Designing a minibinder against a Post-SET domain-containing protein

The target is a Post-SET domain-containing protein from leotiomyceta.

Target sequence: MIVTPSWQQPSHPDLIQVISSPDKFGNFALSLVSLPAGAFFARIDKYHFVNDRSYATVEASQGRHLELDSDLLYVNHSCDPALEFDVTRMEVRVSHHRRLNKGDELTFFYPSTELHMAQPFDCHCRASECKGRIAGAAQMEPSHLDEYWLNQHVQEQLARKNYANDVIVATER

Starting binder: DIEELLSFTEEERARLAEELGEEEIERLEAEARRVLESGDMERLRELFRFAIDAAEEKPAYKVFLVLLYRAKVAMVGPHHR

Backbone model:
């Protein structure tokens, strides 16, 4: 489905090239810059809060969802992400694992903000360690999550879930 | 119909023709088709970078990005937000 932006495009003319398809294939974003690993990419400064999660929302803290009102909306999922979306500091940084090159697809790891996704999907990112089904951090093996930078609210919610599961197992003995 | 996905539309060709010759336009179509046939994701990445760089001097090369996107979707399937 093609989404019509509610903002002036381009929102980031020096950073992001959005590619739109008139067909059913949707949109994606390419980097216009090369930056070292860990570098600042962009401020998350155009968004609004919404009451319920949807395929278009980003969870900013437990139970608080936002919709992005800029071309950052077109940043798709990857299991080998180019970017980290830090919703605590409201900034996007280049991944700490590798540099960003001009022409690279802009991606982030969606479970890094989503404990449970509103619309799970099968990932075809072609990363060598692609996780396949992407449904949120709660649906992933903890050992697979250790490889990823995760937002604090996700880590906190995972810790509470793991504690609850441990209590359940202990009481069943 | 892969060939329909990897051919420029009339509108796209018209935009390209403002700045590029027909031989170059056909070469760009051939490159996208070759990437789809080979499944070479590294070559696809190189072509995206080429188009971004070329567009700095000839903005019509941004139209090539749309064709490359169709090739990517055909290789790996549709993306989700």
């Amino acid at each position: 489905m093609i989404v019509t932006p509610s903002w002036q495009q381009p929102s980031h003319p020096d950073l992001i090239q959005v590619i739109s398809s008139p067909d059913k294939f949707g949109n994606f974003a390419l980097s216009l810059v090369s930056l070292p690993a860990g570098a600042f990419f962009a401020r998350i400064d155009k968004y609004h809060f919404v009451n319920d999660r949807s395929y278009a929302t980003v969870e900013a803290s437990q139970g608080r969802h936002l919709e992005l009102d800029s071309d950052l909306l077109y940043v798709n999922h990857s299991c080998d992400p180019a970017l980290e979306f830090d919703v605590t500091r409201m900034e996007v940084r280049v991944s700490h694992h590798r540099r960003l090159n001009k022409g690279d697809e802009l991606t982030f790891f969606y479970p890094s903000t989503e404990l449970h996704m509103a619309q799970p999907f099968d990932c075809h990112c072609r990363a060598s360690e692609c996780k396949g089904r992407i449904a949120g951090a709660a649906q992933m093996e903890p050992s697979h999550l250790d490889e990823y930078w995760l937002n604090q609210h996700v880590q906190e919610q995972l810790a509470r879930k793991n504690y609850a599961n441990d209590v359940i197992v202990a009481t069943e003995r | 119909d892969i060939e329909e996905l990897l051919s420029f539309t009339e509108e796209e060709r018209a935009r390209l023709a403002e700045e590029l010759g027909e031989e170059e336009i056909e070469r760009l179509e051939a490159e996208a088709r070759r990437v789809l046939e080979s499944g070479d994701m590294e070559r696809l990445r190189e072509l995206f970078r080429f188009a971004i760089d070329a567009a700095e001097e000839k903005p019509a090369y941004k139209v090539f990005l749309v064709l490359l996107y169709r090739a990517k979707v055909a290789m790996v399937g549709p993306h989700h937000r």

All structures and binding changes described here are computed predictions, not measurements.

What does M41W/H80Y do to the starting binder? Predicted affinity is lower, so the start remains the incumbent, the best design so far. W41, in helix 4, leans more firmly on target R126 than methionine did, but loop residue 80 leaves target F121 and only grazes the region around N76 and H124. The binder also shifts, costing its Y69 contacts with target I19 and G26. Either larger ring could be responsible.

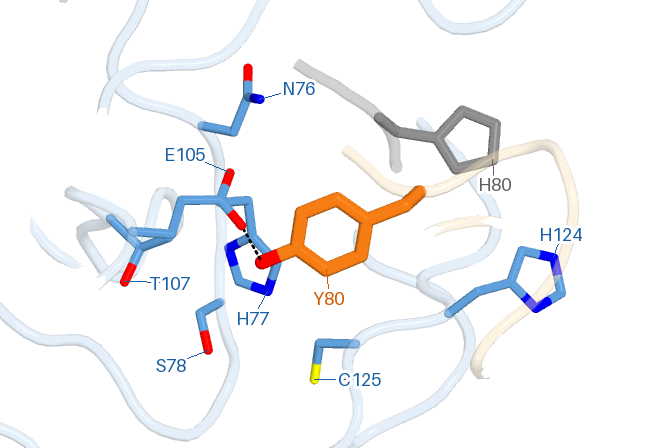
H80Y near target N76, H77, S78, H124 and C125, with the old binder laid onto the new pose, the old side chain gray, the new one orange and target residues blue. The close-ups each come from a single predicted structure, whose polar contacts are dashed; the text goes by what most predictions agree on, which may be fewer bonds.

How does I52L/H79S fare? It comes out ahead in the prediction and becomes the incumbent. In helix 4, L52 keeps isoleucine's contacts with target Q17, L32 and K102 and also reaches L30, perhaps because leucine branches farther from the backbone. In the tail loop, H79 only brushed target N76, whereas the small S79 settles against it and hydrogen-bonds to E105. Both edits may contribute.

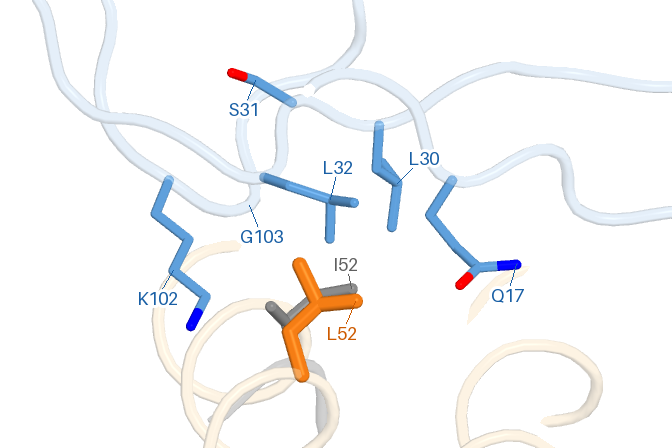
I52L beside target Q17, L30, L32 and K102.

What about K72L/R81L? This candidate is expected to reduce affinity and is dropped. K72, in helix 5, formed a salt bridge with target E105, while leucine finds no lasting partner. At the binder's end, residue 81 trades a hydrogen bond to the backbone of target L73 for contact with F121. Binder S79 also loses its bond to E105. The new nonpolar contact apparently cannot replace these polar ones.

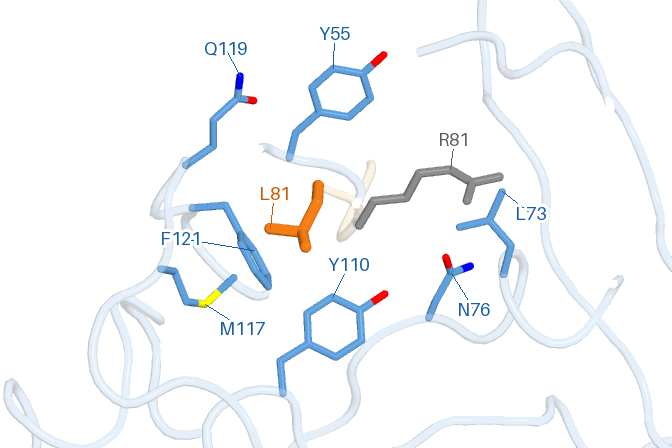
R81L among target L73, N76, Y110 and F121.

What follows from L52F/Y69R? Predicted affinity is far lower, and the incumbent stays. Y69, in helix 5, lay against target S21, F25 and F28, so arginine brings a charge to a largely aromatic patch, while F52 adds bulk. The model cannot place this binder reliably, so there are no new contacts to explain the result.

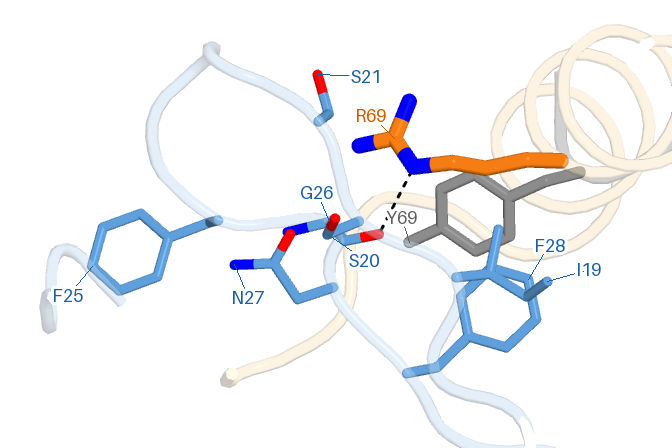
Y69R with target I19, S21, F25 and F28.

And if the pair is L52F/D53E? It comes out far behind in the prediction and is discarded. F52 keeps leucine's partners and adds target G103, but the longer E53 loses the salt bridge D53 made with target K102. Binder R45 pairs with target D80, yet also nears the like-charged R98. More contact at position 52 does not ensure a better design.

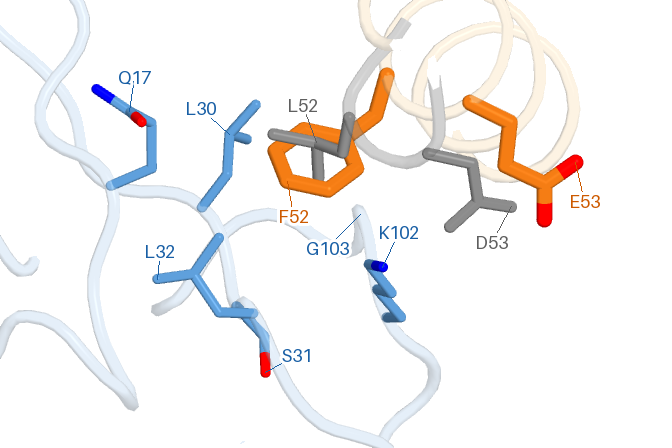
L52F/D53E near target Q17, L30, L32, K102 and G103.

How does L52F/L65T compare? It is predicted to be severely damaging and is not kept. L65, in helix 5, rested on target I19, and threonine is shorter and more polar, but no dependable pose emerges to show the consequence. The repeated large losses with F52 suggest the ring is too bulky here, although it never appears as a lone edit.

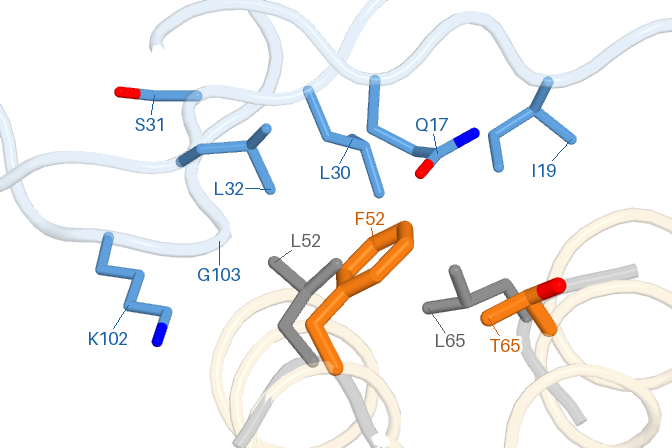
L52F/L65T near target Q17, I19, L30 and L32.

What is the effect of E56A/R70L? Predicted affinity is lower, leaving the incumbent in place. In helix 5, R70 scarcely reached target D23, whereas L70 lies against K24 and F25. In helix 4, however, alanine removes the salt bridge between E56 and target K102. That lost charge pair probably outweighs the added packing.

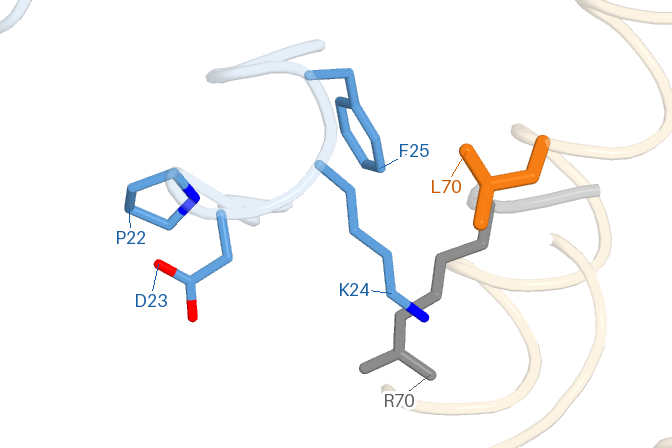
R70L beside target D23, K24 and F25.

Where does F48L/Y69F land? It is expected to enhance affinity greatly and becomes the incumbent. L48, in helix 4, still touches target F28 and L30 but no longer G103. Without the hydroxyl, residue 69 gives up a hydrogen bond to the backbone of target F25, yet its ring now adds I19, G26 and N27 to S21, F25 and F28. Binder S79 swaps its bond to target E105 for a backbone bond with F25. A closer fit of ring 69 is the likely reason for the gain, though the edits come together.

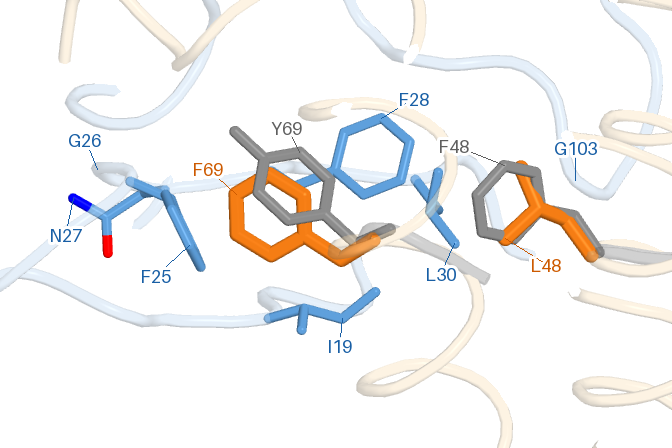
F48L/Y69F against target I19, F25, G26, N27, F28 and L30.

What happens with L52M/F69Y/R81H? The candidate falls far behind in the prediction and is set aside. M52 gains target G103 but loses Q17 and K102. Y69 regains its hydrogen bond, yet packs against only target F25 and F28. R81 had been bonding to target N27, L73, N76 and Y110, while the shorter histidine makes just a backbone bond to Y110. With all these sites changed, the blame cannot be divided.

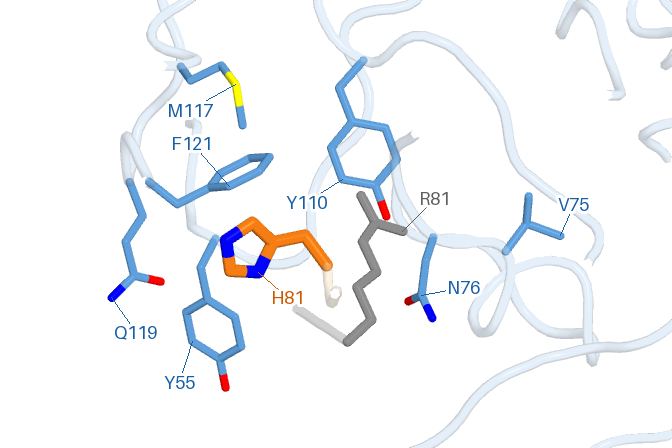
R81H near target Y55, N76, Y110 and F121.

What does M75I/V76Q bring to helix 5? It is predicted to be tolerated, with affinity about unchanged, and the incumbent stays. Residue 75 merely skims target R126 as either methionine or isoleucine. V76 leaned on R126, whereas the glutamine amide hydrogen-bonds to the backbone of target C125. This looks like an even exchange.

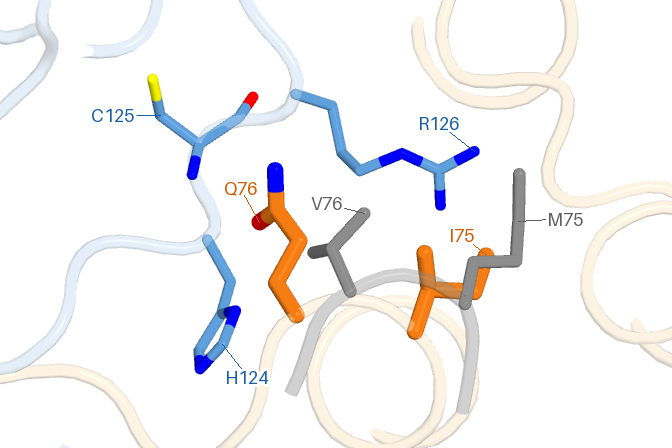
M75I/V76Q beside target H124, C125 and R126.

How about R45Y/L65Y? This pair is expected to reduce affinity sharply and is dropped. In helix 4, R45 was only loosely near target G103 and D104, while Y45 contacts L30 and hydrogen-bonds to E105. Y65 touches target Q17 and I19, just as leucine did. Elsewhere, binder K62 loses its bond to target Q17, and binder V73 leaves target F25. The rings may disturb how helix 5 sits, but the contacts do not fully explain so large a loss.

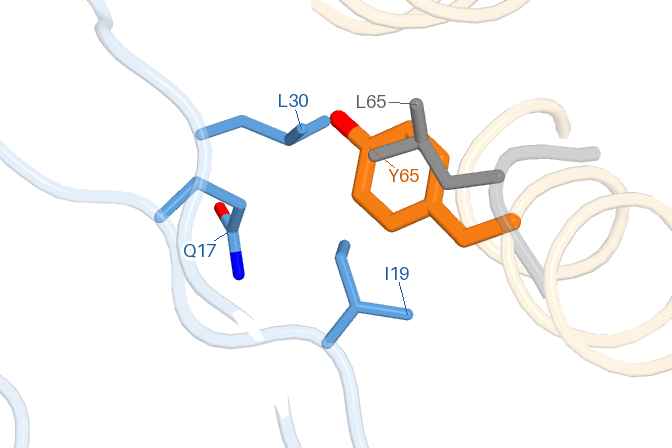
L65Y beside target Q17, I19 and L30.

What comes of D53Y/F69I? Predicted affinity is much lower, and neither edit is kept. Y53 can lie along target K102 but lacks the charge for aspartate's salt bridge. I69 retains only target I19 and F28 from the broad patch that phenylalanine covered, and binder L48 also loses F28. Both the missing charge and the missing ring plausibly matter.

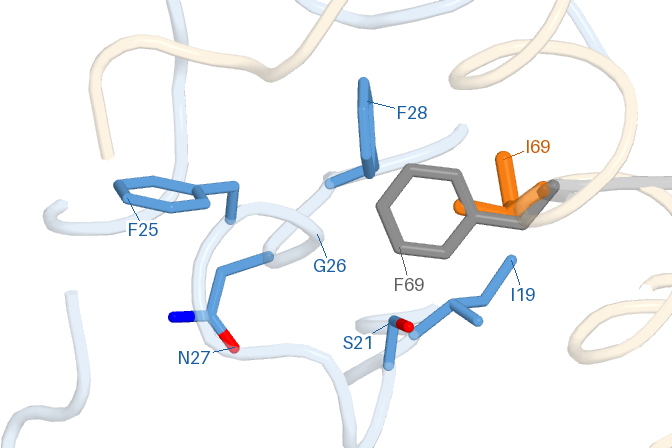
F69I facing target I19, S21, F25 and F28.

How does R49Q/F69V turn out? It finishes far behind in the prediction, so the incumbent holds. Q49, in helix 4, removes a positive charge near target K102, but also most of arginine's packing there. V69 reaches target I19, F25 and F28 but misses S21, G26 and N27, and binder residues 48 and 52 both lose target L30. Like isoleucine, valine seems too small to stand in for the flat ring.

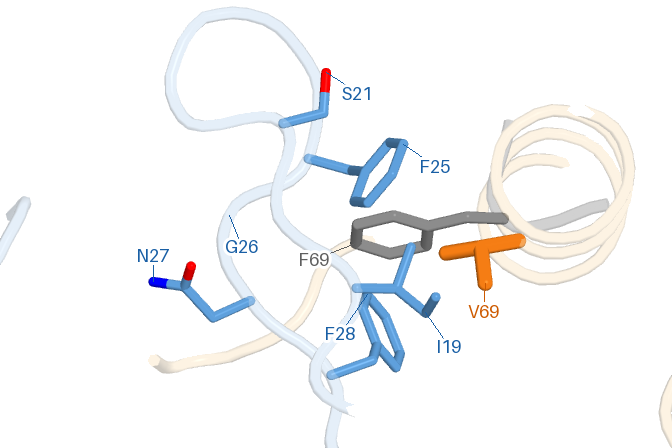
F69V facing target I19, F25, G26 and F28.

What does L36A/L48F/V76Q do? It is predicted to be advantageous and becomes the incumbent. Residue 36, in helix 3, has no stable target contact before or after. The restored F48 adds target G103 to F28 and L30, and Q76 again trades target R126 for a bond to the C125 backbone. Binder L5, R45 and S79 gain contacts with target F25, D104 and N27, respectively. No edit is isolated, but the result suggests that Y69F, rather than F48L, drove the earlier gain.

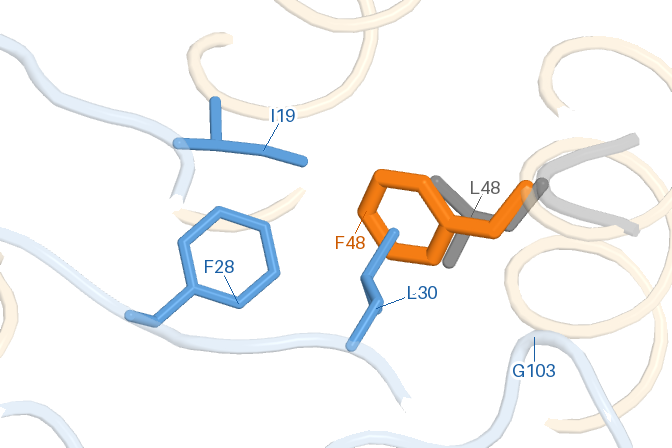
L48F beside target F28, L30 and G103.

And what of L52S/R81M? It is predicted to be strongly damaging and is not carried forward. S52 hydrogen-bonds to target Q17 but gives up leucine's packing, including that on the nonpolar L30 and L32. M81 keeps its backbone bonds to target N27 and N76 and finds nonpolar contacts, but loses arginine's hydrogen bonds to the A56 backbone and Y110. Either loss could contribute.

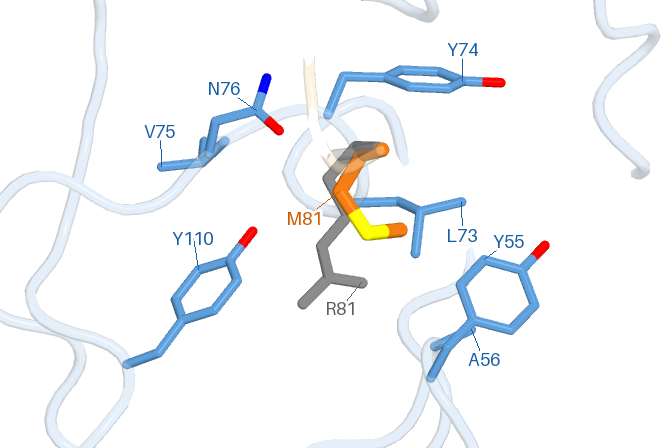
R81M among target Y55, A56, L73, N76 and Y110.

The best design overall comes from the L36A/L48F/V76Q candidate. It differs from the start by L36A/I52L/Y69F/V76Q/H79S, has a confidently modelled interface and is far ahead in predicted affinity.

Final binder: DIEELLSFTEEERARLAEELGEEEIERLEAEARRVAESGDMERLRELFRFALDAAEEKPAYKVFLVLLFRAKVAMQGPSHR

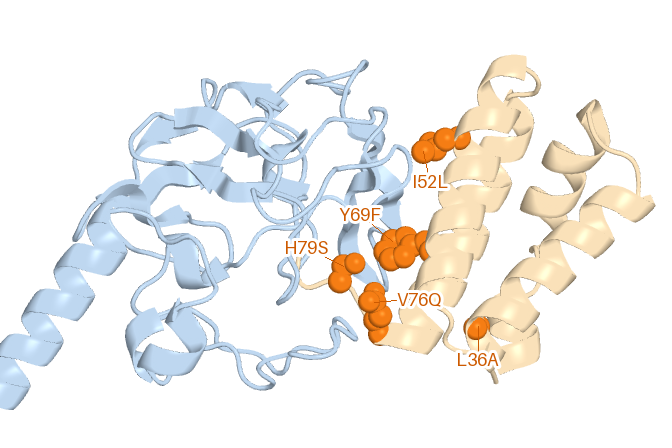
The whole final complex, with the target pale blue, the binder pale orange and the side chains that differ from the start as orange spheres.

What does this target want from a binder? Bearing in mind that the edits came in groups, the predictions favor a nonpolar core: phenylalanine at binder position 69 across target I19, F25 and F28, leucine at 52 against target L30 and L32, and leucine at 65 on target I19. Position 48 accepts phenylalanine or leucine against target F28 and L30.

Around that core, they favor complementary charges, with binder D53 and E56 facing target K102 and binder K72 facing target E105. In the tail, they favor a small serine at 79, histidine at 80 on target F121, and arginine at 81 to hydrogen-bond with target Y110 and nearby backbone. Positions 75 and 76 appear more forgiving.

The predictions argue against small, charged or hydroxyl-bearing replacements for F69, against phenylalanine, methionine or serine at 52, against tyrosine or threonine at 65, and against giving up the salt bridges or R81 for extra packing.